User: The target is an ArsR family transcriptional regulator from Desulfobotulus: MEKLLAITKALSDANRLRVLMALTERPHLCACHLTEMLGVTGATVSRHMGLLRQAGLVDARKCGKWTHYTLCTGNLKTDTILSWMQVHMPENEVIRADREFIRNRVPEKMACEEGVCASF

The starting minibinder is: SSKLAKIVKEIAKDLEKNFGSPEELEKYIKQLKKQVEGLPPERRKFAKKLIEEAEESLKKAKDSGDEIYIAEVLDDAILVALLIKN

Where does it sit?

Advisor: Its first, third and fourth helices meet two target stretches, Met1 to Thr8 and Leu76 to His88. All structures and binding effects here are computed, not measured. Residues are the binder's unless marked as the target's, and each design modifies the template, the best so far.

User: Ser1 grazes target Ser12, Lys49 touches target Leu76, and Leu83 target Thr80. How do p.Ser1Thr, p.Lys49Pro and p.Leu83Gln change binding?

Advisor: They erode predicted binding. Thr1 reaches target Leu17 and the other two keep their partners, but Glu42 loses its hydrogen bond to target Ser83. Proline may distort helix 3.

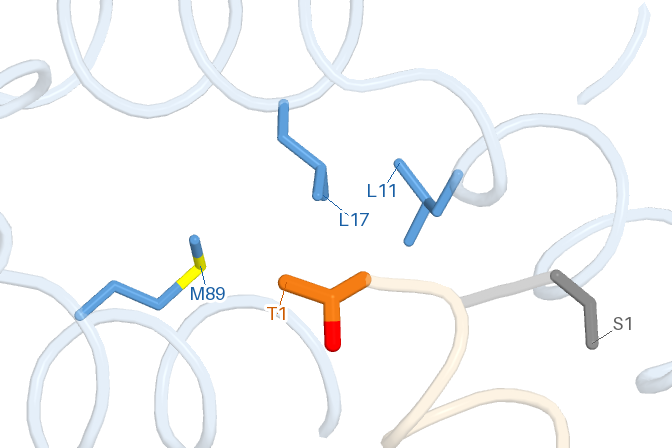
p.Ser1Thr near target Leu11, Leu17 and Met89, with the old side chain gray, the new orange and target residues blue. Each close-up shows one of several predicted models, with close polar atoms joined by dashes; some don't hold up in repeat predictions, and the text doesn't count them.

User: Leu83, in helix 4, rests on target Thr80. How does p.Leu83Phe affect the favourability of binding?

Advisor: It goes down in the prediction. Phe83 adds target Trp84, but Glu42's hydrogen bond disappears, perhaps because the ring displaces the neighbouring helix.

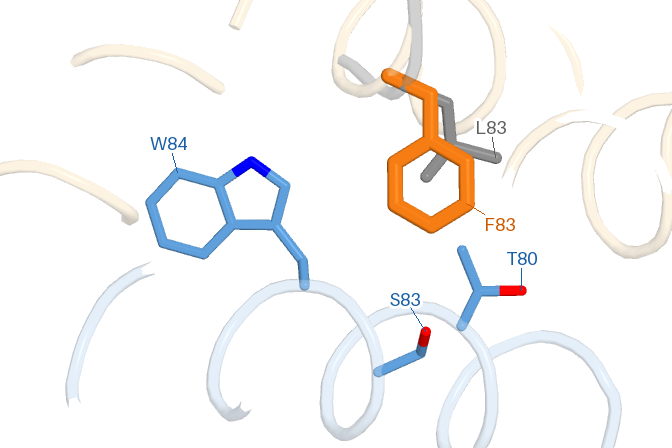
p.Leu83Phe beside target Thr80, Ser83 and Trp84.

User: Phe46, in helix 3, covers target Asp79, Thr80 and Ser83. Is p.Phe46Asp harmful or helpful?

Advisor: Very harmful, the model suggests. No reliable pose emerges; aspartate probably sacrifices packing and repels target Asp79.

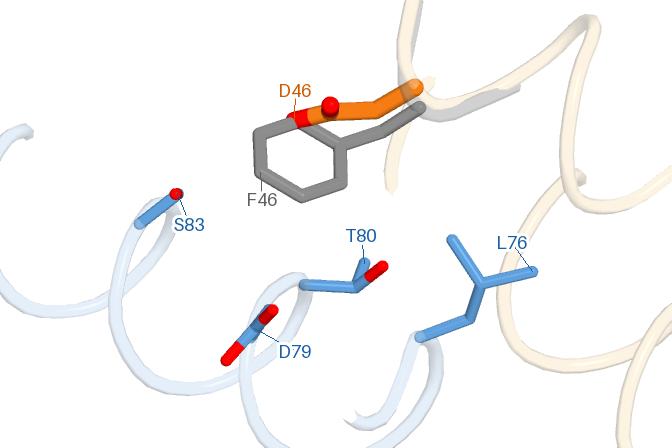
p.Phe46Asp with target Asp79, Thr80 and Ser83.

User: Ser1 skims target Ser12, Glu42 hydrogen-bonds to target Ser83, and Leu50 meets target Leu76 and Thr80. Are p.Ser1His, p.Glu42Ser and p.Leu50Gln bad news?

Advisor: Yes, very bad news for predicted binding. The binder's placement becomes uncertain. Burying polar glutamine may contribute, though its effect isn't isolated.

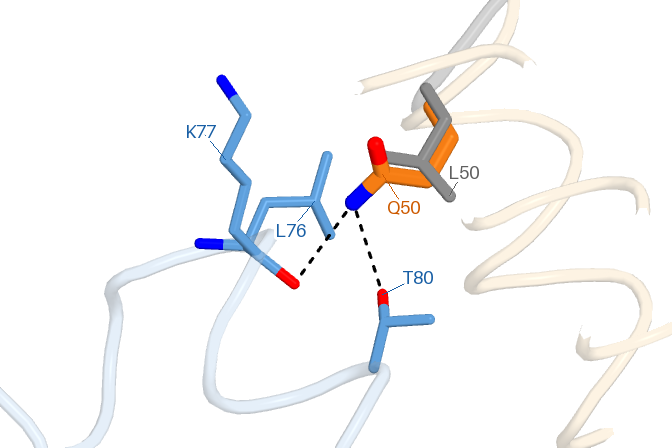
p.Leu50Gln with target Leu76, Lys77 and Thr80.

User: Ser2 brushes target Leu11, Ser12 and Leu17, Phe46 covers target Asp79, Thr80 and Ser83, and Glu72 salt-bridges target Lys77. After p.Ser2Val, p.Phe46Ile and p.Glu72Asp, does the binder attach better?

Advisor: No, it is predicted to attach less well. Val2 meets target Ser12, but Ile46 keeps only target Thr80 and Asp72 loses the bridge. Both probably lack reach.

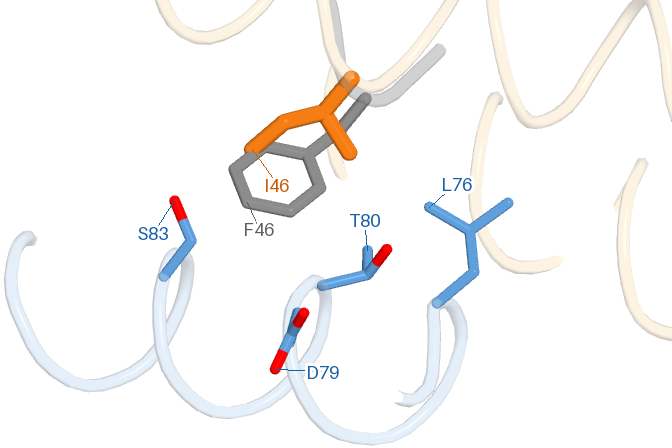
p.Phe46Ile beside target Asp79, Thr80 and Ser83.

User: Leu74, in helix 4, lies against target Met1. Is binding impaired by p.Leu74Met?

Advisor: No, predicted binding is roughly preserved. Methionine, similarly hydrophobic, keeps that contact. The template stays.

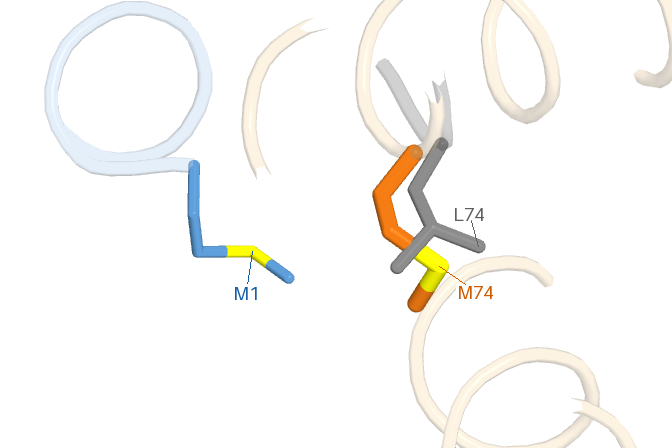
p.Leu74Met beside target Met1.

User: Leu4 touches target Trp84, Ala5 grazes target Thr8, Phe46 covers the patch around target Thr80, and Leu79 nestles among target Leu4, Lys77, Thr80 and Ile81. What do p.Leu4Met, p.Ala5Lys, p.Phe46Tyr and p.Leu79Phe do?

Advisor: They sharply erode modelled binding, leaving no dependable pose. Crowding at 79 is one possible cause.

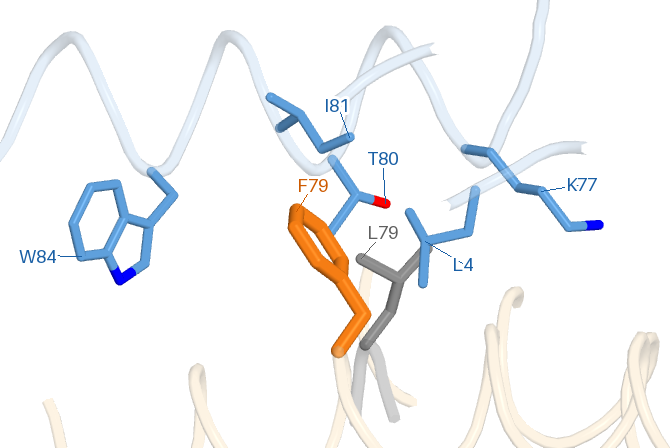
p.Leu79Phe overlaid on the earlier pose, among target Leu4, Lys77, Thr80 and Ile81.

User: Ala71 and Asp75 hydrogen-bond to target Met1's backbone. Leu74 touches that residue, and Asp75 lies against target Met1, Leu4 and Lys77. How do p.Ala71Glu, p.Leu74Gln and p.Asp75Glu affect favourability?

Advisor: It goes up in the prediction, making this design the template. Glu75 keeps aspartate's contacts, while Glu71 and Gln74 only graze target Met1, so contacts don't explain the gain.

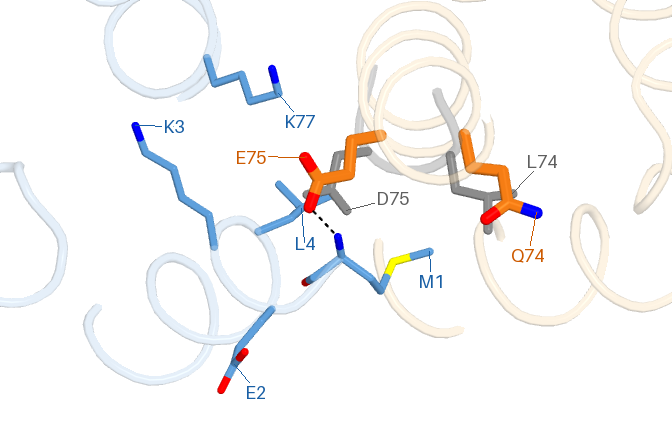
p.Asp75Glu and p.Leu74Gln with target Met1, Leu4 and Lys77.

User: Glu75 bonds to target Met1, Leu79 contacts target Leu4, Lys77 and Ile81, and Asn86 meets target Trp84 and His88. Are p.Glu75Leu, p.Leu79Trp and p.Asn86Phe harmful or helpful?

Advisor: Very harmful, by prediction, with no trustworthy pose. Leucine's side chain cannot hydrogen-bond, and tryptophan may not fit.

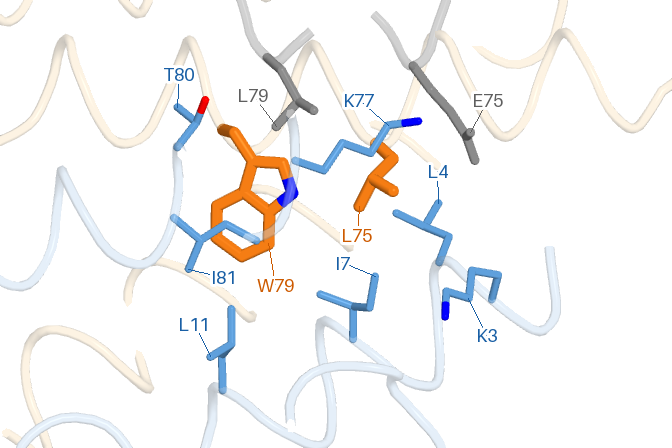
p.Glu75Leu and p.Leu79Trp with target Leu4, Lys77 and Ile81.

User: Glu42 bonds to target Ser83, Glu53 salt-bridges target Lys77, and Glu75 bonds to target Met1. Are p.Glu42Lys, p.Glu53Met and p.Glu75Leu bad news?

Advisor: Yes, expected binding falls steeply, and the pose is unresolved. Removing three carboxylates, two beside target Lys77, plausibly costs hydrogen bonds and charge attraction.

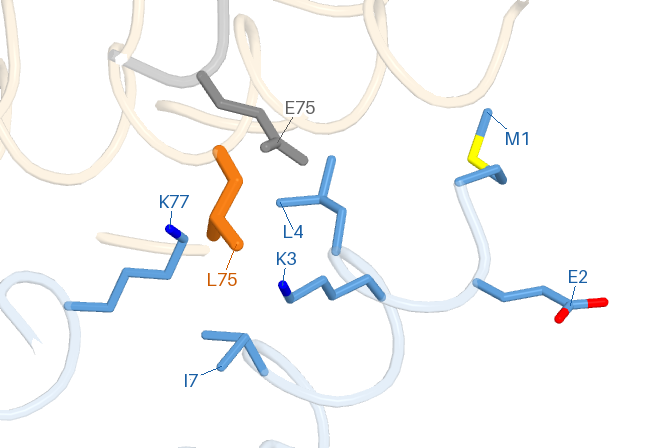
p.Glu75Leu near target Met1, Lys3 and Lys77.

User: Glu75 sits against target Met1, Leu4 and Lys77. Does the binder attach better with p.Glu75Arg alone?

Advisor: No, far less well in the model, which cannot place it confidently. Arginine probably repels target Lys77 and the target's amino terminus.

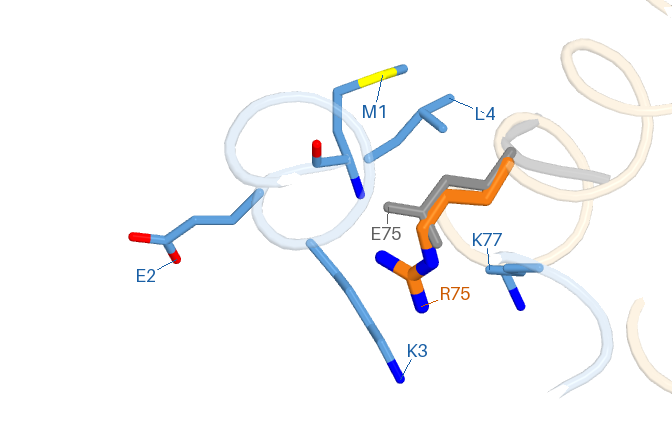
p.Glu75Arg overlaid on the earlier pose, near target Met1, Lys3 and Lys77.

User: Lys49 touches target Leu76, Gln74 grazes target Met1, and Ile78 contacts target Met1 and Leu4. Do p.Lys49Arg, p.Gln74Lys and p.Ile78Leu impair binding?

Advisor: Yes, severely, as computed. Arg49 keeps its partner and Lys74 and Leu78 meet target Leu4, but Val8 leaves that residue, Phe46 leaves target Thr80, and Glu53's salt bridge breaks. These wider losses may outweigh the new packing.

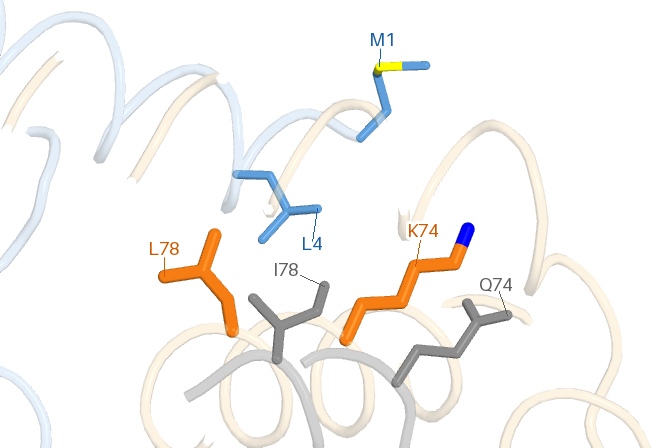
p.Ile78Leu and p.Gln74Lys beside target Met1 and Leu4.

User: Ser1 skims target Leu11 and Leu17, Ala5 touches target Thr8, Val8 target Leu4 and Thr8, and Glu75 bonds to target Met1. What do p.Ser1Asp, p.Ala5Asp, p.Val8Asn and p.Glu75Asp do?

Advisor: They greatly erode predicted binding, and no clear pose remains. The starting design accommodates Asp75, so suspicion falls more on helix 1's added polarity.

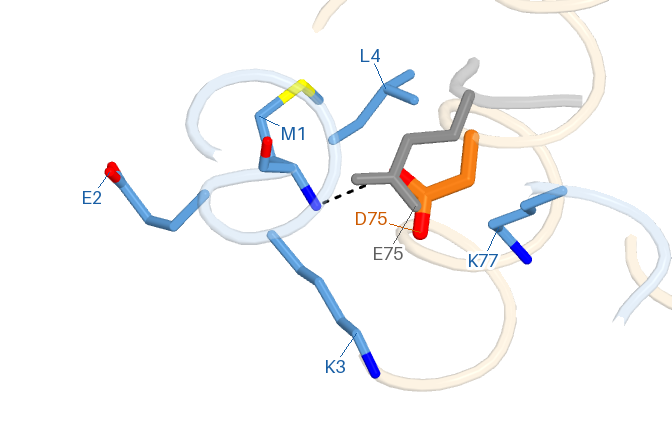
p.Glu75Asp with target Met1, Leu4 and Lys77.

User: Ala5 touches target Thr8, Asp14 has no steady partner, and terminal Asn86 meets target Trp84 and His88. How do p.Ala5Val, p.Asp14Glu and p.Asn86Ser affect favourability?

Advisor: It is essentially unaffected in the prediction, so the template stays. Val5 adds target Leu11 and Ser86 hydrogen-bonds to target Trp84, perhaps offset by Ile7 leaving that tryptophan.

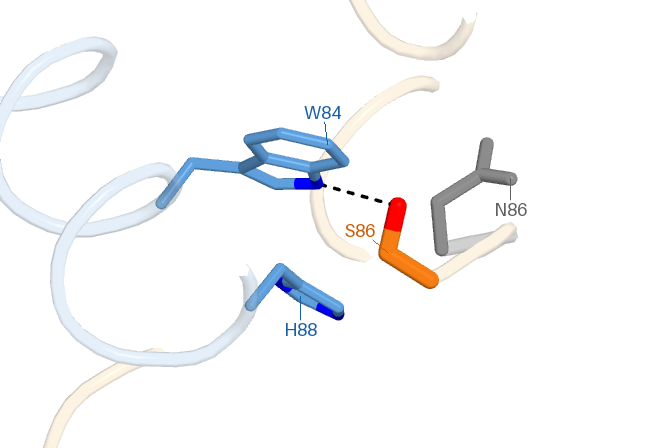
p.Asn86Ser beside target Trp84 and His88.

User: Leu4 contacts target Leu11 and Trp84, Glu75 bonds to target Met1, and Leu83 touches target Thr80. Are p.Leu4Phe, p.Glu75Asp and p.Leu83Val harmful or helpful?

Advisor: Very harmful, the prediction suggests, with no convincing pose. Bulk at 4 or shorter reach at 75 and 83 could be responsible.

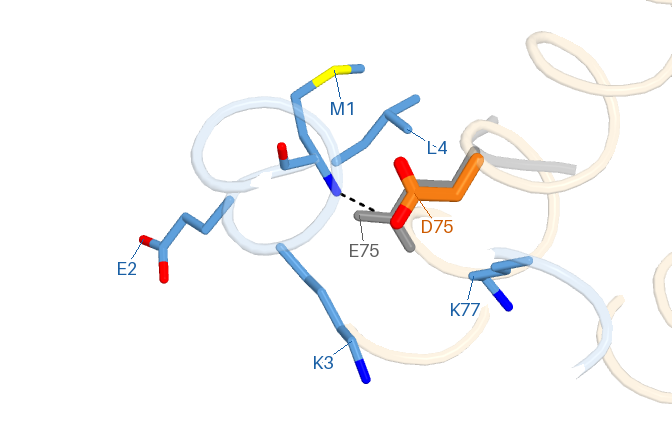
p.Glu75Asp near target Met1, Lys3 and Lys77.

User: Leu4 meets target Leu11 and Trp84, Ala5 target Thr8, and Asn86 target Trp84 and His88; Arg43 hydrogen-bonds to that histidine. Are p.Leu4Met, p.Ala5Val, p.Arg43Ala and p.Asn86Ser bad news?

Advisor: No, they're good news for predicted binding, and this becomes the template. Met4 and Val5 keep the same partners, Ala43 loses contact, and Ser86 hydrogen-bonds to target Trp84. Val5 and Ser86 also appear in a neutral design, hinting that Met4 or Ala43 matters, though neither is isolated.

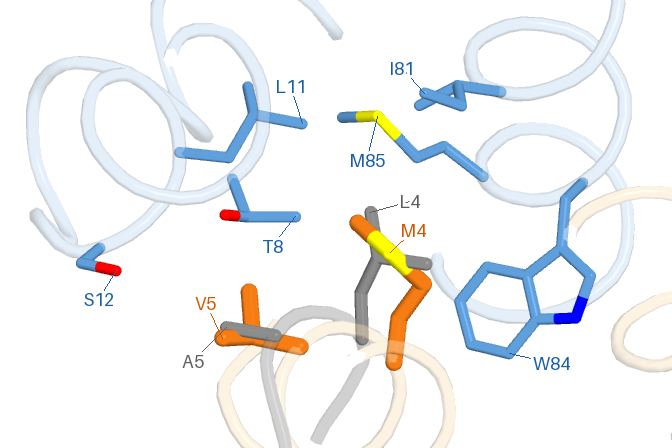
p.Leu4Met and p.Ala5Val with target Thr8, Leu11 and Trp84.

User: Glu75 now hydrogen-bonds to the target's backbone from Met1 through Leu4. Does the binder attach better after p.Glu75Phe?

Advisor: No, it is predicted to attach far less well. The ring contacts target Lys3, Leu4, Ile7 and Lys77, but the hydrogen bonds vanish. Glutamate likely caps the exposed amides where that target helix begins.

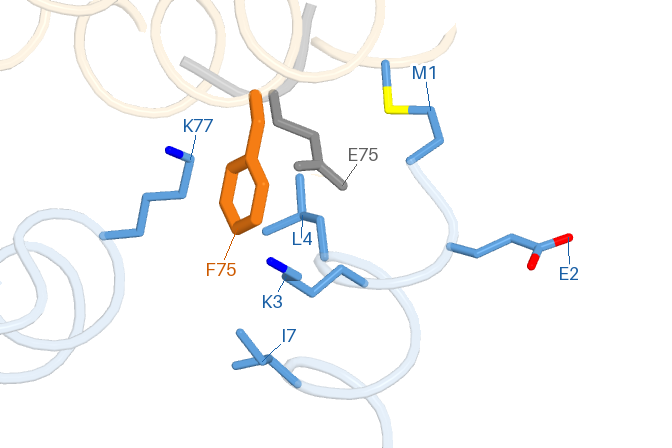
p.Glu75Phe among target Lys3, Leu4, Ile7 and Lys77.

User: Ile78, in helix 4, rests on target Met1 and Leu4. Is binding impaired by p.Ile78Phe?

Advisor: Not at all; predicted binding is enhanced, giving a new template. Phe78 spans target Leu4, Ile7, Thr8 and Leu11, probably filling that largely hydrophobic surface better. The pose shifts, and Met4 trades target Leu11 for target Leu17, Met85 and His88.

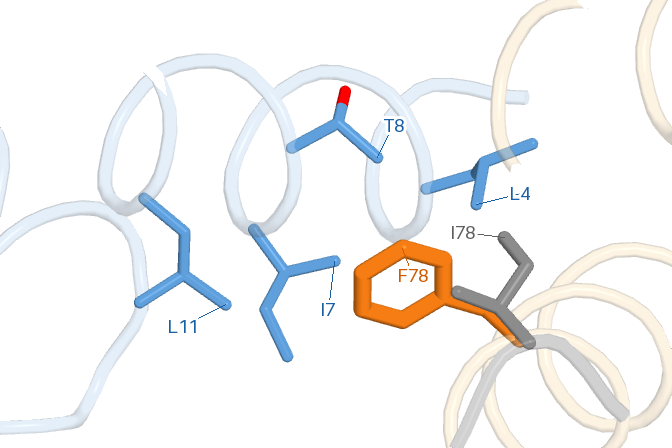
p.Ile78Phe with target Leu4, Ile7, Thr8 and Leu11, the old binder overlaid on the new pose.

User: Met4 contacts target Leu17, Trp84, Met85 and His88, and Ile68 grazes target Lys3. Glu71 meets target Met1 through Lys3, and Leu79 target Lys77, Thr80 and Ile81. What do p.Met4Trp, p.Ile68Phe, p.Glu71Ser and p.Leu79Gly do?

Advisor: They strongly erode modelled binding. Trp4 lies against target Trp84, Met89 and Asn92, Phe68 has no steady partner, Ser71 keeps a hydrogen bond to target Met1, and Gly79 scarcely reaches target Thr80. Glycine probably leaves a cavity and loosens helix 4.

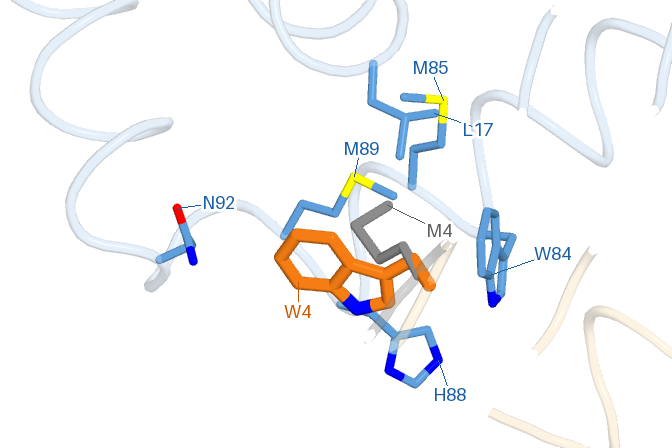
p.Met4Trp near target Trp84, Met89 and Asn92.

User: Which design is best overall?

Advisor: The one carrying p.Leu4Met, p.Ala5Val, p.Arg43Ala, p.Ala71Glu, p.Leu74Gln, p.Asp75Glu, p.Ile78Phe and p.Asn86Ser, predicted to bind far better than the start: SSKMVKIVKEIAKDLEKNFGSPEELEKYIKQLKKQVEGLPPEARKFAKKLIEEAEESLKKAKDSGDEIYIEEVQEDAFLVALLIKS

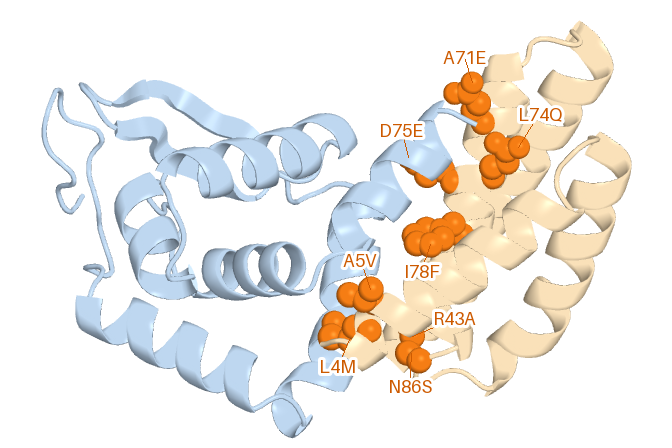
The final complex, target pale blue and binder pale orange, with changed side chains as orange spheres.

User: What does this target want from a binder?

Advisor: The predictions favour hydrophobic packing with an acidic edge. Phe78 covers target Leu4, Ile7, Thr8 and Leu11, Leu79 fits against target Lys77, Thr80 and Ile81, and Phe46, Leu50 and Leu83 line the stretch from target Leu76 to Ser83. Flexible Met4, aliphatic Ile7, Val8 and Leu82, and small Ser86 surround target Trp84. Position 75 favours an acid: glutamate there ends up salt-bridging target Lys77.

The predictions argue against arginine or phenylalanine at 75, aspartate at 46 and phenylalanine at 83. Resizing Leu79, making Val8 or Leu50 polar, and putting proline in helix 3 also look risky, though that evidence comes only from combined mutations.